The target is a helix-turn-helix transcriptional regulator from Burkholderiales, and the chain used here may be only one domain of it. Proteins of this family typically bind DNA and control transcription.

Target sequence: MYDFPVRTAMQLPIFVRAFRKQAGYTQAQAAVRLGVTQQSYSALERNADKMSAERLLQVLSIFGADVILRDRTAYLKEQKLREQDEPALLW

The binder is a 93-residue minibinder that uses two of its helices, helix 3 and helix 4, to grip the target. The site combines a helical face (M10, Q11, I14, F15, R17, A18, F19, K21 and Q22) with a loop before it (Y2, D3, F4, P5, R7 and T8) and the chain's last residue, W91. It is therefore a greasy, partly aromatic surface edged with positive charge. Every structure and every outcome below is computed by a prediction model, and none has been tested at the bench.

Starting design: LREELIRAFEDYRAAYERVMRGEPGSISELRRALKAFRRALKPYLNARGGSLGAKFMYLVMEEIDEVLDEMSKEELSAYFEDLLRQFKAEMAQ

The predicted pose of the binder on its target:
Amino acid sequence: MYDFPVRTAMQLPIFVRAFRKQAGYTQAQAAVRLGVTQQSYSALERNADKMSAERLLQVLSIFGADVILRDRTAYLKEQKLREQDEPALLW
Amino acid sequence: LREELIRAFEDYRAAYERVMRGEPGSISELRRALKAFRRALKPYLNARGGSLGAKFMYLVMEEIDEVLDEMSKEELSAYFEDLLRQFKAEMAQ
Repeated sequence: MYDFPVRTAMQLPIFVRAFRKQAGYTQAQAAVRLGVTQQSYSALERNADKMSAERLLQVLSIFGADVILRDRTAYLKEQKLREQDEPALLW
Repeated sequence: LREELIRAFEDYRAAYERVMRGEPGSISELRRALKAFRRALKPYLNARGGSLGAKFMYLVMEEIDEVLDEMSKEELSAYFEDLLRQFKAEMAQ
């Protein structure tokens, strides 16, 4: 299981494009599913940081991506505990 | 393949650290190092059938390469930490 935190809206164009490509959709195919022209979809994707929350959830749903709201403080505490038991192999 | 991949990641890590320090020419080095790491990762993923997370990491790295010059240090830091976490998980399998 994997996740990549979204910390700023500027990350959204990158992640939306990555999810689209992983799902195997061209921009034209995504546009059909969303009910817009390809040119309109291309613009939405480039400006994903300015999508409404409703539109963003709709687009991510087409690509099979969930939106998870996670408590950062609790998550980092859990990760710190796991690092105490990790092997000494460093990257 | 594994040694090359680890070395390419360490080169990427070193280049990233120089960018965070603001050293001259460091962004060009980071771009080159990221491309080299991505190129080392692809055959590794093909040969071993890499995890879904590693494959998604590769796609994210492709997109980062296209906009690297426009990214803030905060954005780079966030992506690097996530890439490190995912890469460690992949290599621990």

In this design, F56 on helix 3 is the broadest contact, touching the target's Y2, F4, F15, A18, F19 and Q22. E63 pairs with R17 and K21, while on helix 4 Y79 lies against Q11, I14 and F15, and D82 pairs with R7. The starting design is the first incumbent. Each trial changes the incumbent of the moment, and a variant replaces it only if it is predicted to bind better.

Trial 1 combines L59F + V67L + E75L + Q86D. In the incumbent, L59 rests on the target's Q22, V67 on I14, E75 on M10 and Q86 on F4. The binder bearing these four mutations is predicted to stick to the target worse than the incumbent, which stays. The model gives no trustworthy placement for the new side chains. E75L removes a negative charge and Q86D adds one, but the trial cannot say which mutation does the harm.

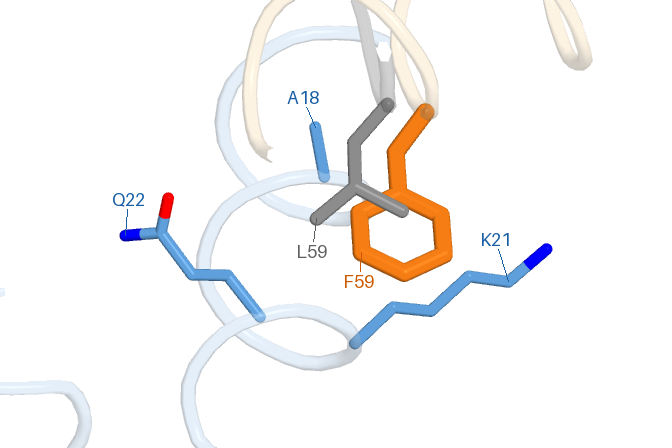
Close-up of L59F, with the old side chain in gray, the new one in orange and the target's A18, K21 and Q22 in blue. The close-ups each come from a single predicted structure, whose polar contacts are dashed; the text follows the consensus of the predictions, so the two can differ.

Trial 2 is F9R, on helix 1, where F9 has no steady contact with the target. I'd call F9R a predicted loser for binding the target, and the incumbent stays. The pose of R9 is not reliable. Since F9 does little at the interface, the cause may lie within the binder: a large aromatic side chain gives way to a charged one, which could disturb the packing of its helices.

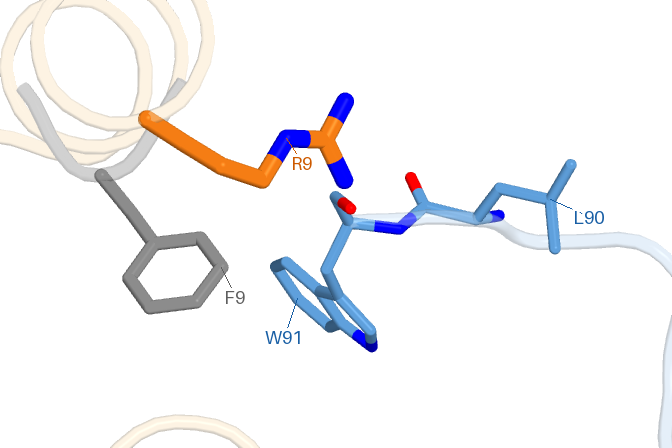
Close-up of F9R, laid onto the earlier design's pose, with the target's L90 and W91.

Trial 3 is Y79F. On helix 4, Y79 hydrogen-bonds through its side chain to the backbone of the target's Q11 and packs against Q11, I14 and F15. For this binder, Y79F is predicted to be binding-neutral, so the incumbent stays. F79 keeps no steady contact in this model, but the binder's L59 now reaches A18 and its E75 hydrogen-bonds to T8. These gains may offset the loss of the hydroxyl and its hydrogen bond.

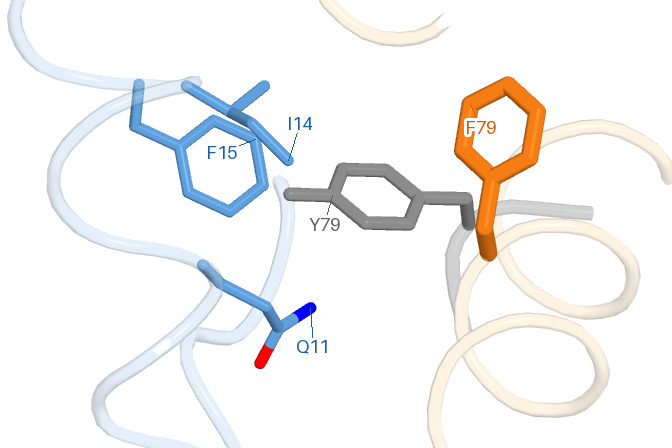
Close-up of Y79F, with the target's Q11, I14 and F15.

Trial 4 combines R2L + F56Y + I64V + M91F. R2 has no steady contact, F56 is the broad aromatic anchor, I64 only grazes the target's I14, and M91 packs against W91. The binder bearing these mutations is predicted to stick to the target far worse than the incumbent, which stays. No new side chain is placed with confidence. F56Y puts a polar hydroxyl into a mostly greasy pocket, a plausible source of trouble, but the four mutations are not separated.

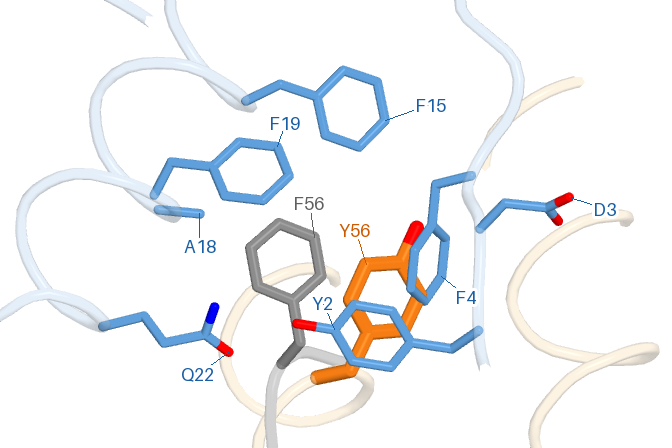
Close-up of F56Y, laid onto the earlier design's pose, with the target's Y2, D3, F4, F15, A18, F19 and Q22.

Trial 5 combines I6L + F9I + G53M + V60F. On helix 1, I6 brushes the target's W91 and F9 has no steady contact; on helix 3, G53 lies near Y2 and F4, and V60 packs against F15. I'd call this set a clear predicted loser for binding the target, far behind the incumbent, which stays. The new poses are unreliable. G53M and V60F both add bulk on the interface helix and may crowd it, though the trial cannot assign the blame.

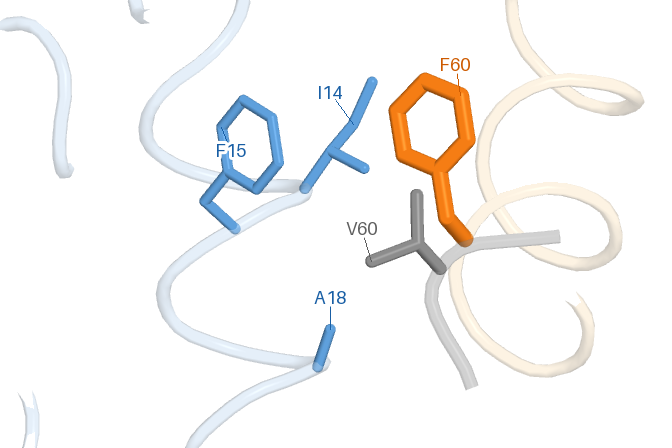
Close-up of V60F, with the target's I14, F15 and A18.

Trial 6 is R13L, on helix 1, where R13 has no steady contact with the target. For this binder, R13L is predicted to be binding-neutral, and the incumbent stays. L13 makes no steady contact either; the one gain is the binder's A92 settling against the target's L89. Exchanging a charged side chain for a greasy one probably matters little at a position that does not take part in the interface.

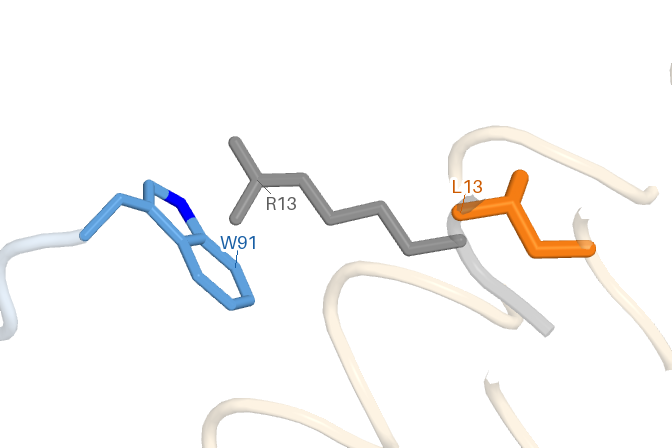
Close-up of R13L, with the target's W91.

Trial 7 combines Y79R + L84Q + R85Q + Q86Y, all on helix 4. Y79 contacts the target's Q11, I14 and F15, L84 has no steady contact, R85 grazes Q79, and Q86 packs against F4. The binder bearing these mutations is predicted to stick to the target far worse than the incumbent, which stays. None of the new poses can be trusted. Y79R would set a positive charge among greasy side chains, a likely penalty, but its share of the loss is unknown.

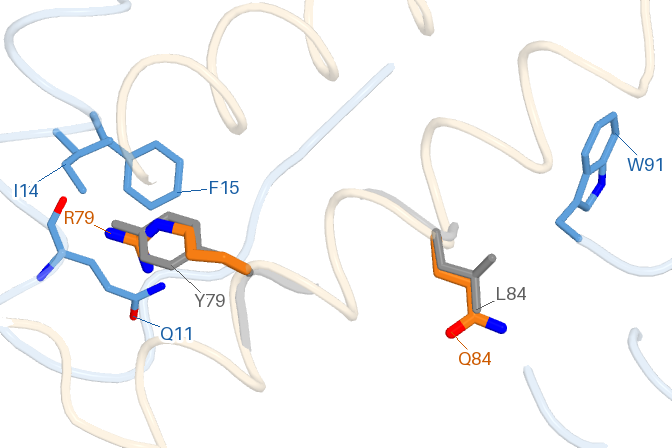
Close-up of Y79R and L84Q, laid onto the earlier design's pose, with the target's Q11, I14, F15 and W91.

Trial 8 is E63V. On helix 3, E63 forms salt bridges with the target's R17 and K21 and packs against I14 and R17. I'd call E63V a predicted loser for binding the target, and the incumbent stays. V63 has no dependable pose. The simplest reading is one of charge: valine can offer a greasy surface but cannot answer two positively charged neighbors.

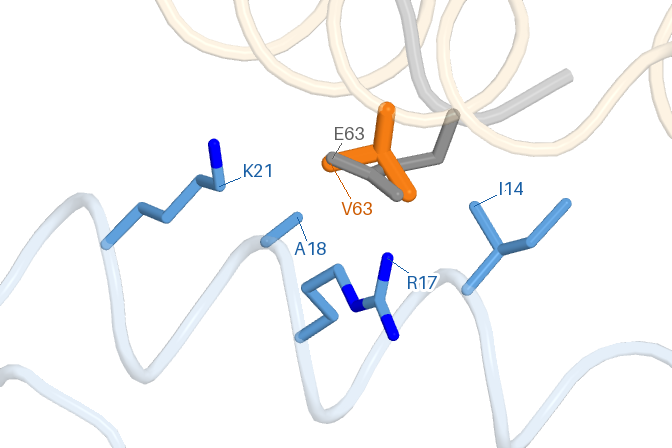
Close-up of E63V, with the target's I14, R17, A18 and K21.

Trial 9 is E66R, also on helix 3, where E66 has no steady contact with the target. For this binder, E66R is predicted to be binding-neutral, and the incumbent stays. R66 now sits near K21, and two positive charges should repel each other. The unchanged outcome suggests that this repulsion is weak or is offset elsewhere.

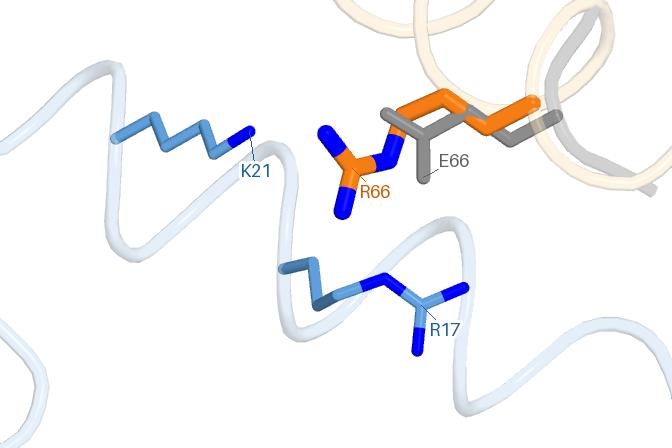
Close-up of E66R, with the target's R17 and K21.

Trial 10 is E75G, on helix 4, where E75 packs against the target's M10. The binder bearing E75G is predicted to stick to the target worse than the incumbent, which stays. The model does not place this region confidently. Glycine has no side chain with which to cover M10, and that missing contact is the likeliest reason.

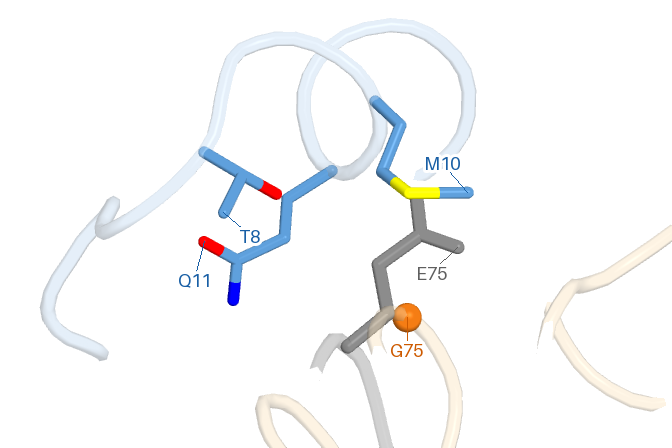
Close-up of E75G, with the target's T8, M10 and Q11.

Trial 11 is K88H, near the end of helix 4, where K88 has no steady contact with the target. I'd call K88H a predicted loser for binding the target, and the incumbent stays. The pose of H88 is uncertain, and as K88 was not holding anything steadily, the contacts do not explain the drop.

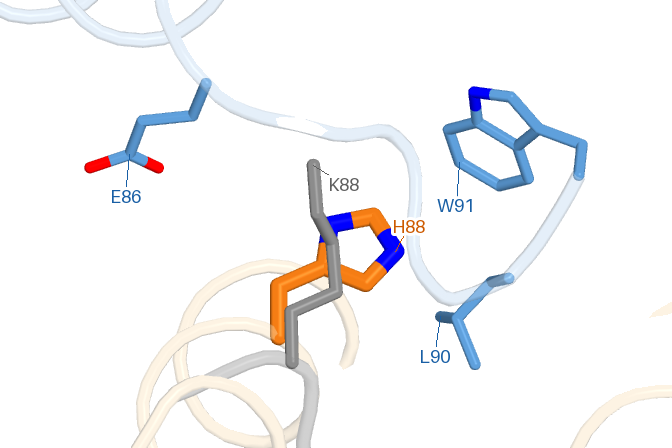
Close-up of K88H, with the target's E86, L90 and W91.

Trial 12 is L59H, on helix 3, where L59 packs against the target's Q22. For this binder, L59H is predicted to help binding, and the variant becomes the new incumbent. H59 touches A18 and K21 as well as Q22. Nearby, the backbone of the binder's L52 hydrogen-bonds to Q22, and E62 forms a salt bridge with K21. A polar aromatic ring probably suits this mixed patch better than a purely greasy side chain.

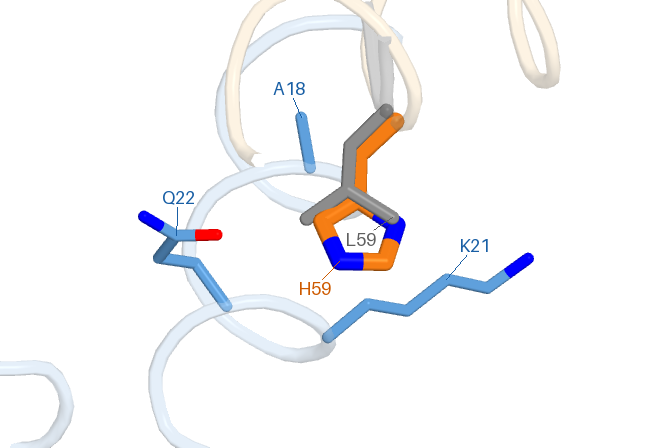
Close-up of L59H, with the target's A18, K21 and Q22.

Trial 13 adds I64Y to the L59H design. I64, on helix 3, packs against the target's I14. The binder bearing I64Y is predicted to stick to the target better than the incumbent, and it takes over. Y64 keeps I14 and gains a hydrogen bond to Q11, while K55 reaches Q22, and M57 and V60 reach F4. The price is that Y79 loses its packing on Q11, I14 and F15. Tyrosine's mix of greasy ring and polar hydroxyl may suit a spot between I14 and Q11.

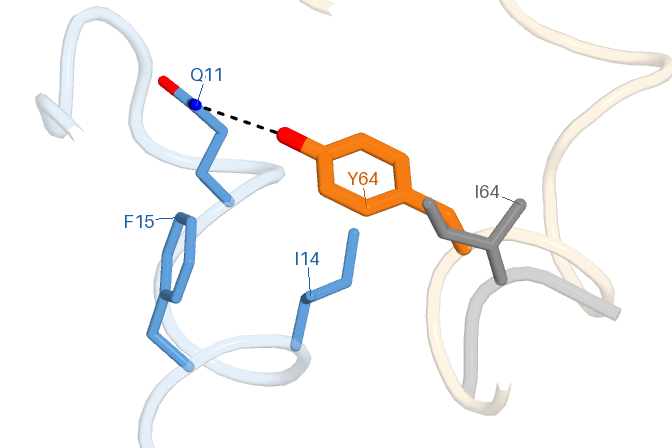
Close-up of I64Y, with the target's Q11, I14 and F15.

Trial 14 is D82Y. On helix 4, D82 packs against the target's F4 and P5 and forms a salt bridge with R7. I'd call D82Y a heavy predicted loser for binding the target, far below the incumbent, which stays. Y82 packs on D3 and F4, but the salt bridge is gone, and so are three contacts on helix 3: L52's backbone hydrogen bond to Q22, K55's packing on Q22 and F56's packing on Y2. The bulk of tyrosine may be hard to accommodate here.

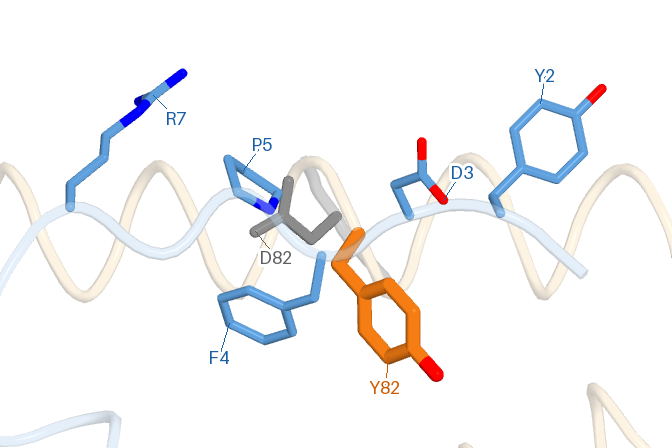
Close-up of D82Y, with the target's Y2, D3, F4, P5 and R7.

Trial 15 is D82A, at the same position and with the same contacts at stake. For this binder, D82A is predicted to be binding-neutral, and the incumbent stays. A82 keeps only F4. Y64 now packs on F15, and R85 moves away from R7 to form a salt bridge with the target's D3 and a hydrogen bond to its Y75, although K55 loses Q22. The new charge pairing may make up for the lost one.

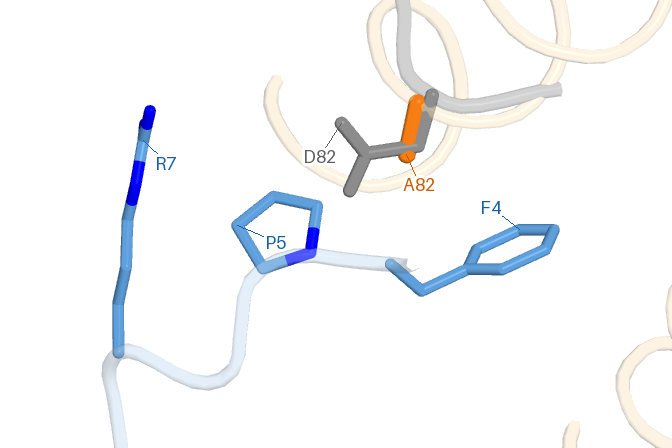
Close-up of D82A, with the target's F4, P5 and R7.

Trial 16 is D82T, again replacing the aspartate that touches F4 and P5 and pairs with R7. The binder bearing D82T is predicted to stick to the target far worse than the incumbent, which stays. T82 has no reliable pose. Loss of charge cannot be the whole story, because alanine loses it too without a penalty; the contacts leave this result unexplained.

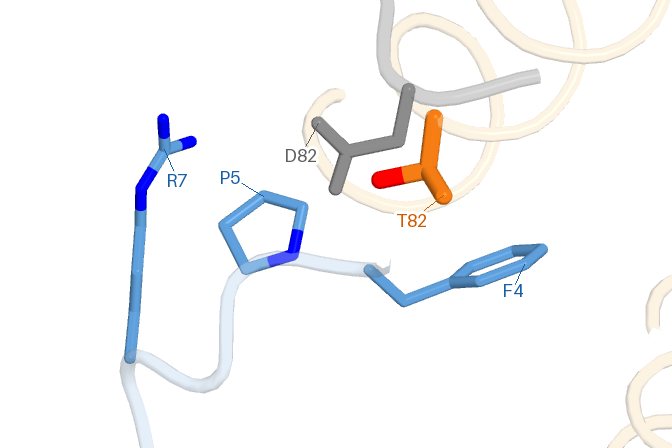
Close-up of D82T, with the target's F4, P5 and R7.

Trial 17 is L84N, on helix 4, where L84 in this incumbent packs against the target's W91. I'd call L84N a heavy predicted loser for binding the target, and the incumbent stays. N84 makes no steady contact, and the salt bridge between the binder's E62 and K21 disappears. Q86 gains a hydrogen bond to the backbone of D3, evidently too little to compensate. A polar side chain is probably a poor partner for a large aromatic one.

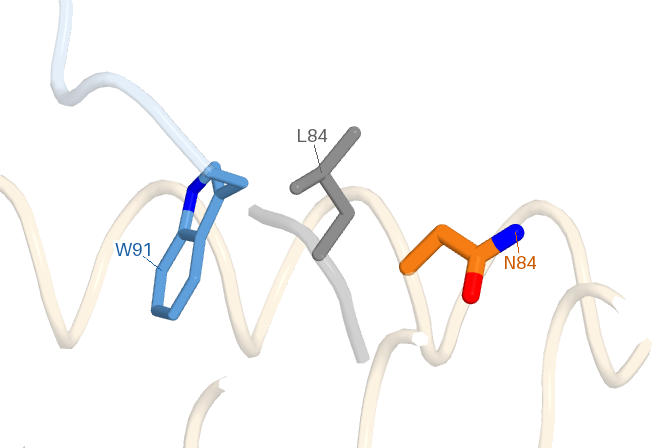
Close-up of L84N, with the target's W91.

Trial 18 combines L52D + Y64L + E75D + Y79F. L52 packs on the target's Y2 and hydrogen-bonds through its backbone to Q22; Y64 packs on I14 and hydrogen-bonds to Q11; E75 barely reaches M10; and Y79 has no steady contact. For this binder, the set is predicted to help binding, and the variant becomes the incumbent. D52 keeps both of L52's contacts, L64 keeps I14 but not the hydrogen bond, D75 packs on M10 and hydrogen-bonds to T8, and F79 lies against Q11, I14 and F15. D82 also gains a hydrogen bond to Q11. Restored greasy packing around F79 may contribute, but the four mutations cannot be credited separately.

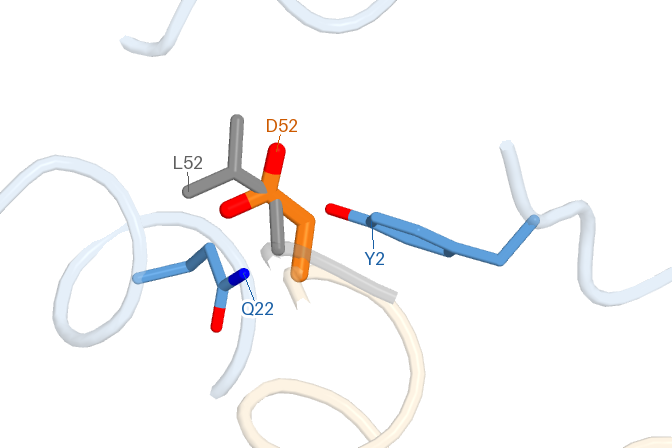
Close-up of L52D, with the target's Y2 and Q22.

Trial 19 is F56I. F56 still touches Y2, F4, F15, A18, F19 and Q22, and its backbone hydrogen-bonds to Q22. The binder bearing F56I is predicted to stick to the target far worse than the incumbent, which stays. I56 keeps only F4, F19 and Q22, while D52 loses both its contacts and V67 loses I14. New contacts from D82 to P5 and from Q86 to Y2 and D3 do not make up the difference. Isoleucine is smaller and has no aromatic ring, so it probably fills the pocket poorly.

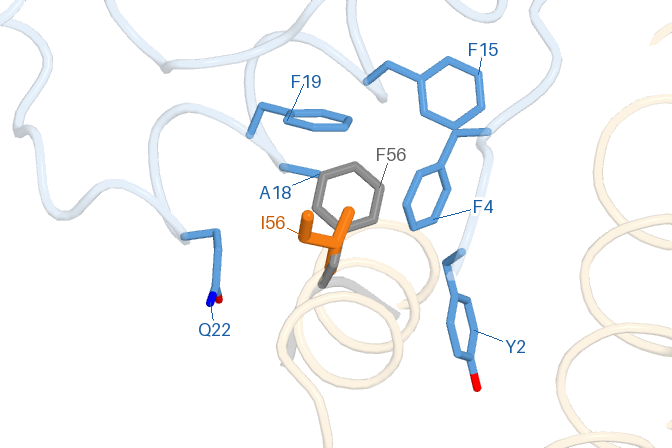
Close-up of F56I, with the target's Y2, F4, F15, A18, F19 and Q22.

The best design is therefore the one from trial 18. It differs from the start by L52D + L59H + I64L + E75D + Y79F, and is predicted to bind far better than the start.

Final design: LREELIRAFEDYRAAYERVMRGEPGSISELRRALKAFRRALKPYLNARGGSDGAKFMYHVMEELDEVLDEMSKEDLSAFFEDLLRQFKAEMAQ

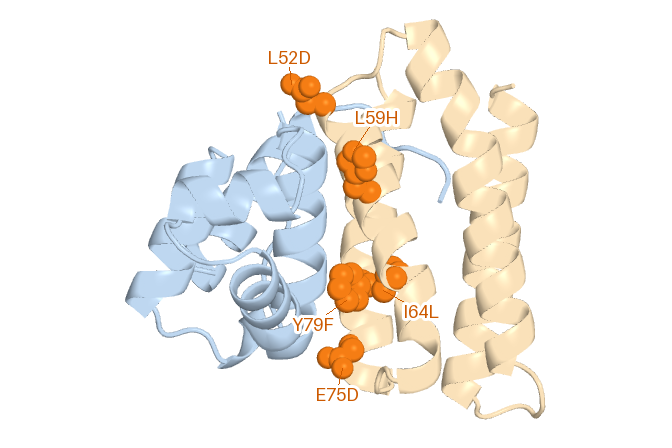
The whole final complex, with the target in pale blue, the binder in pale orange and the side chains that differ from the start shown as orange spheres.

Taken together, the predictions favor a binder that lays two helices along this site and matches each patch in kind. Position 56 wants a large aromatic side chain: phenylalanine reaches across the pocket from Y2 to Q22, and isoleucine falls far short. Position 63 wants a negative charge facing R17 and K21. Position 59 favors histidine over leucine beside A18, K21 and Q22. Position 64 should cover I14; tyrosine does well there on its own, and leucine does well within a winning set. Position 79 tolerates phenylalanine in place of tyrosine, and in the final design that ring covers Q11, I14 and F15. Position 75 needs a side chain: glycine loses ground, while aspartate, reaching T8 and M10, belongs to the winning set.

The predictions also advise against asparagine at position 84, where leucine can meet W91, and against tyrosine or threonine at position 82, where aspartate and alanine fare about equally. Positions away from the interface are not all free to change: R13L and E66R cost nothing, but F9R and K88H do. Where mutations were tried only in groups, as with L52D, the lesson remains provisional until each is tried alone.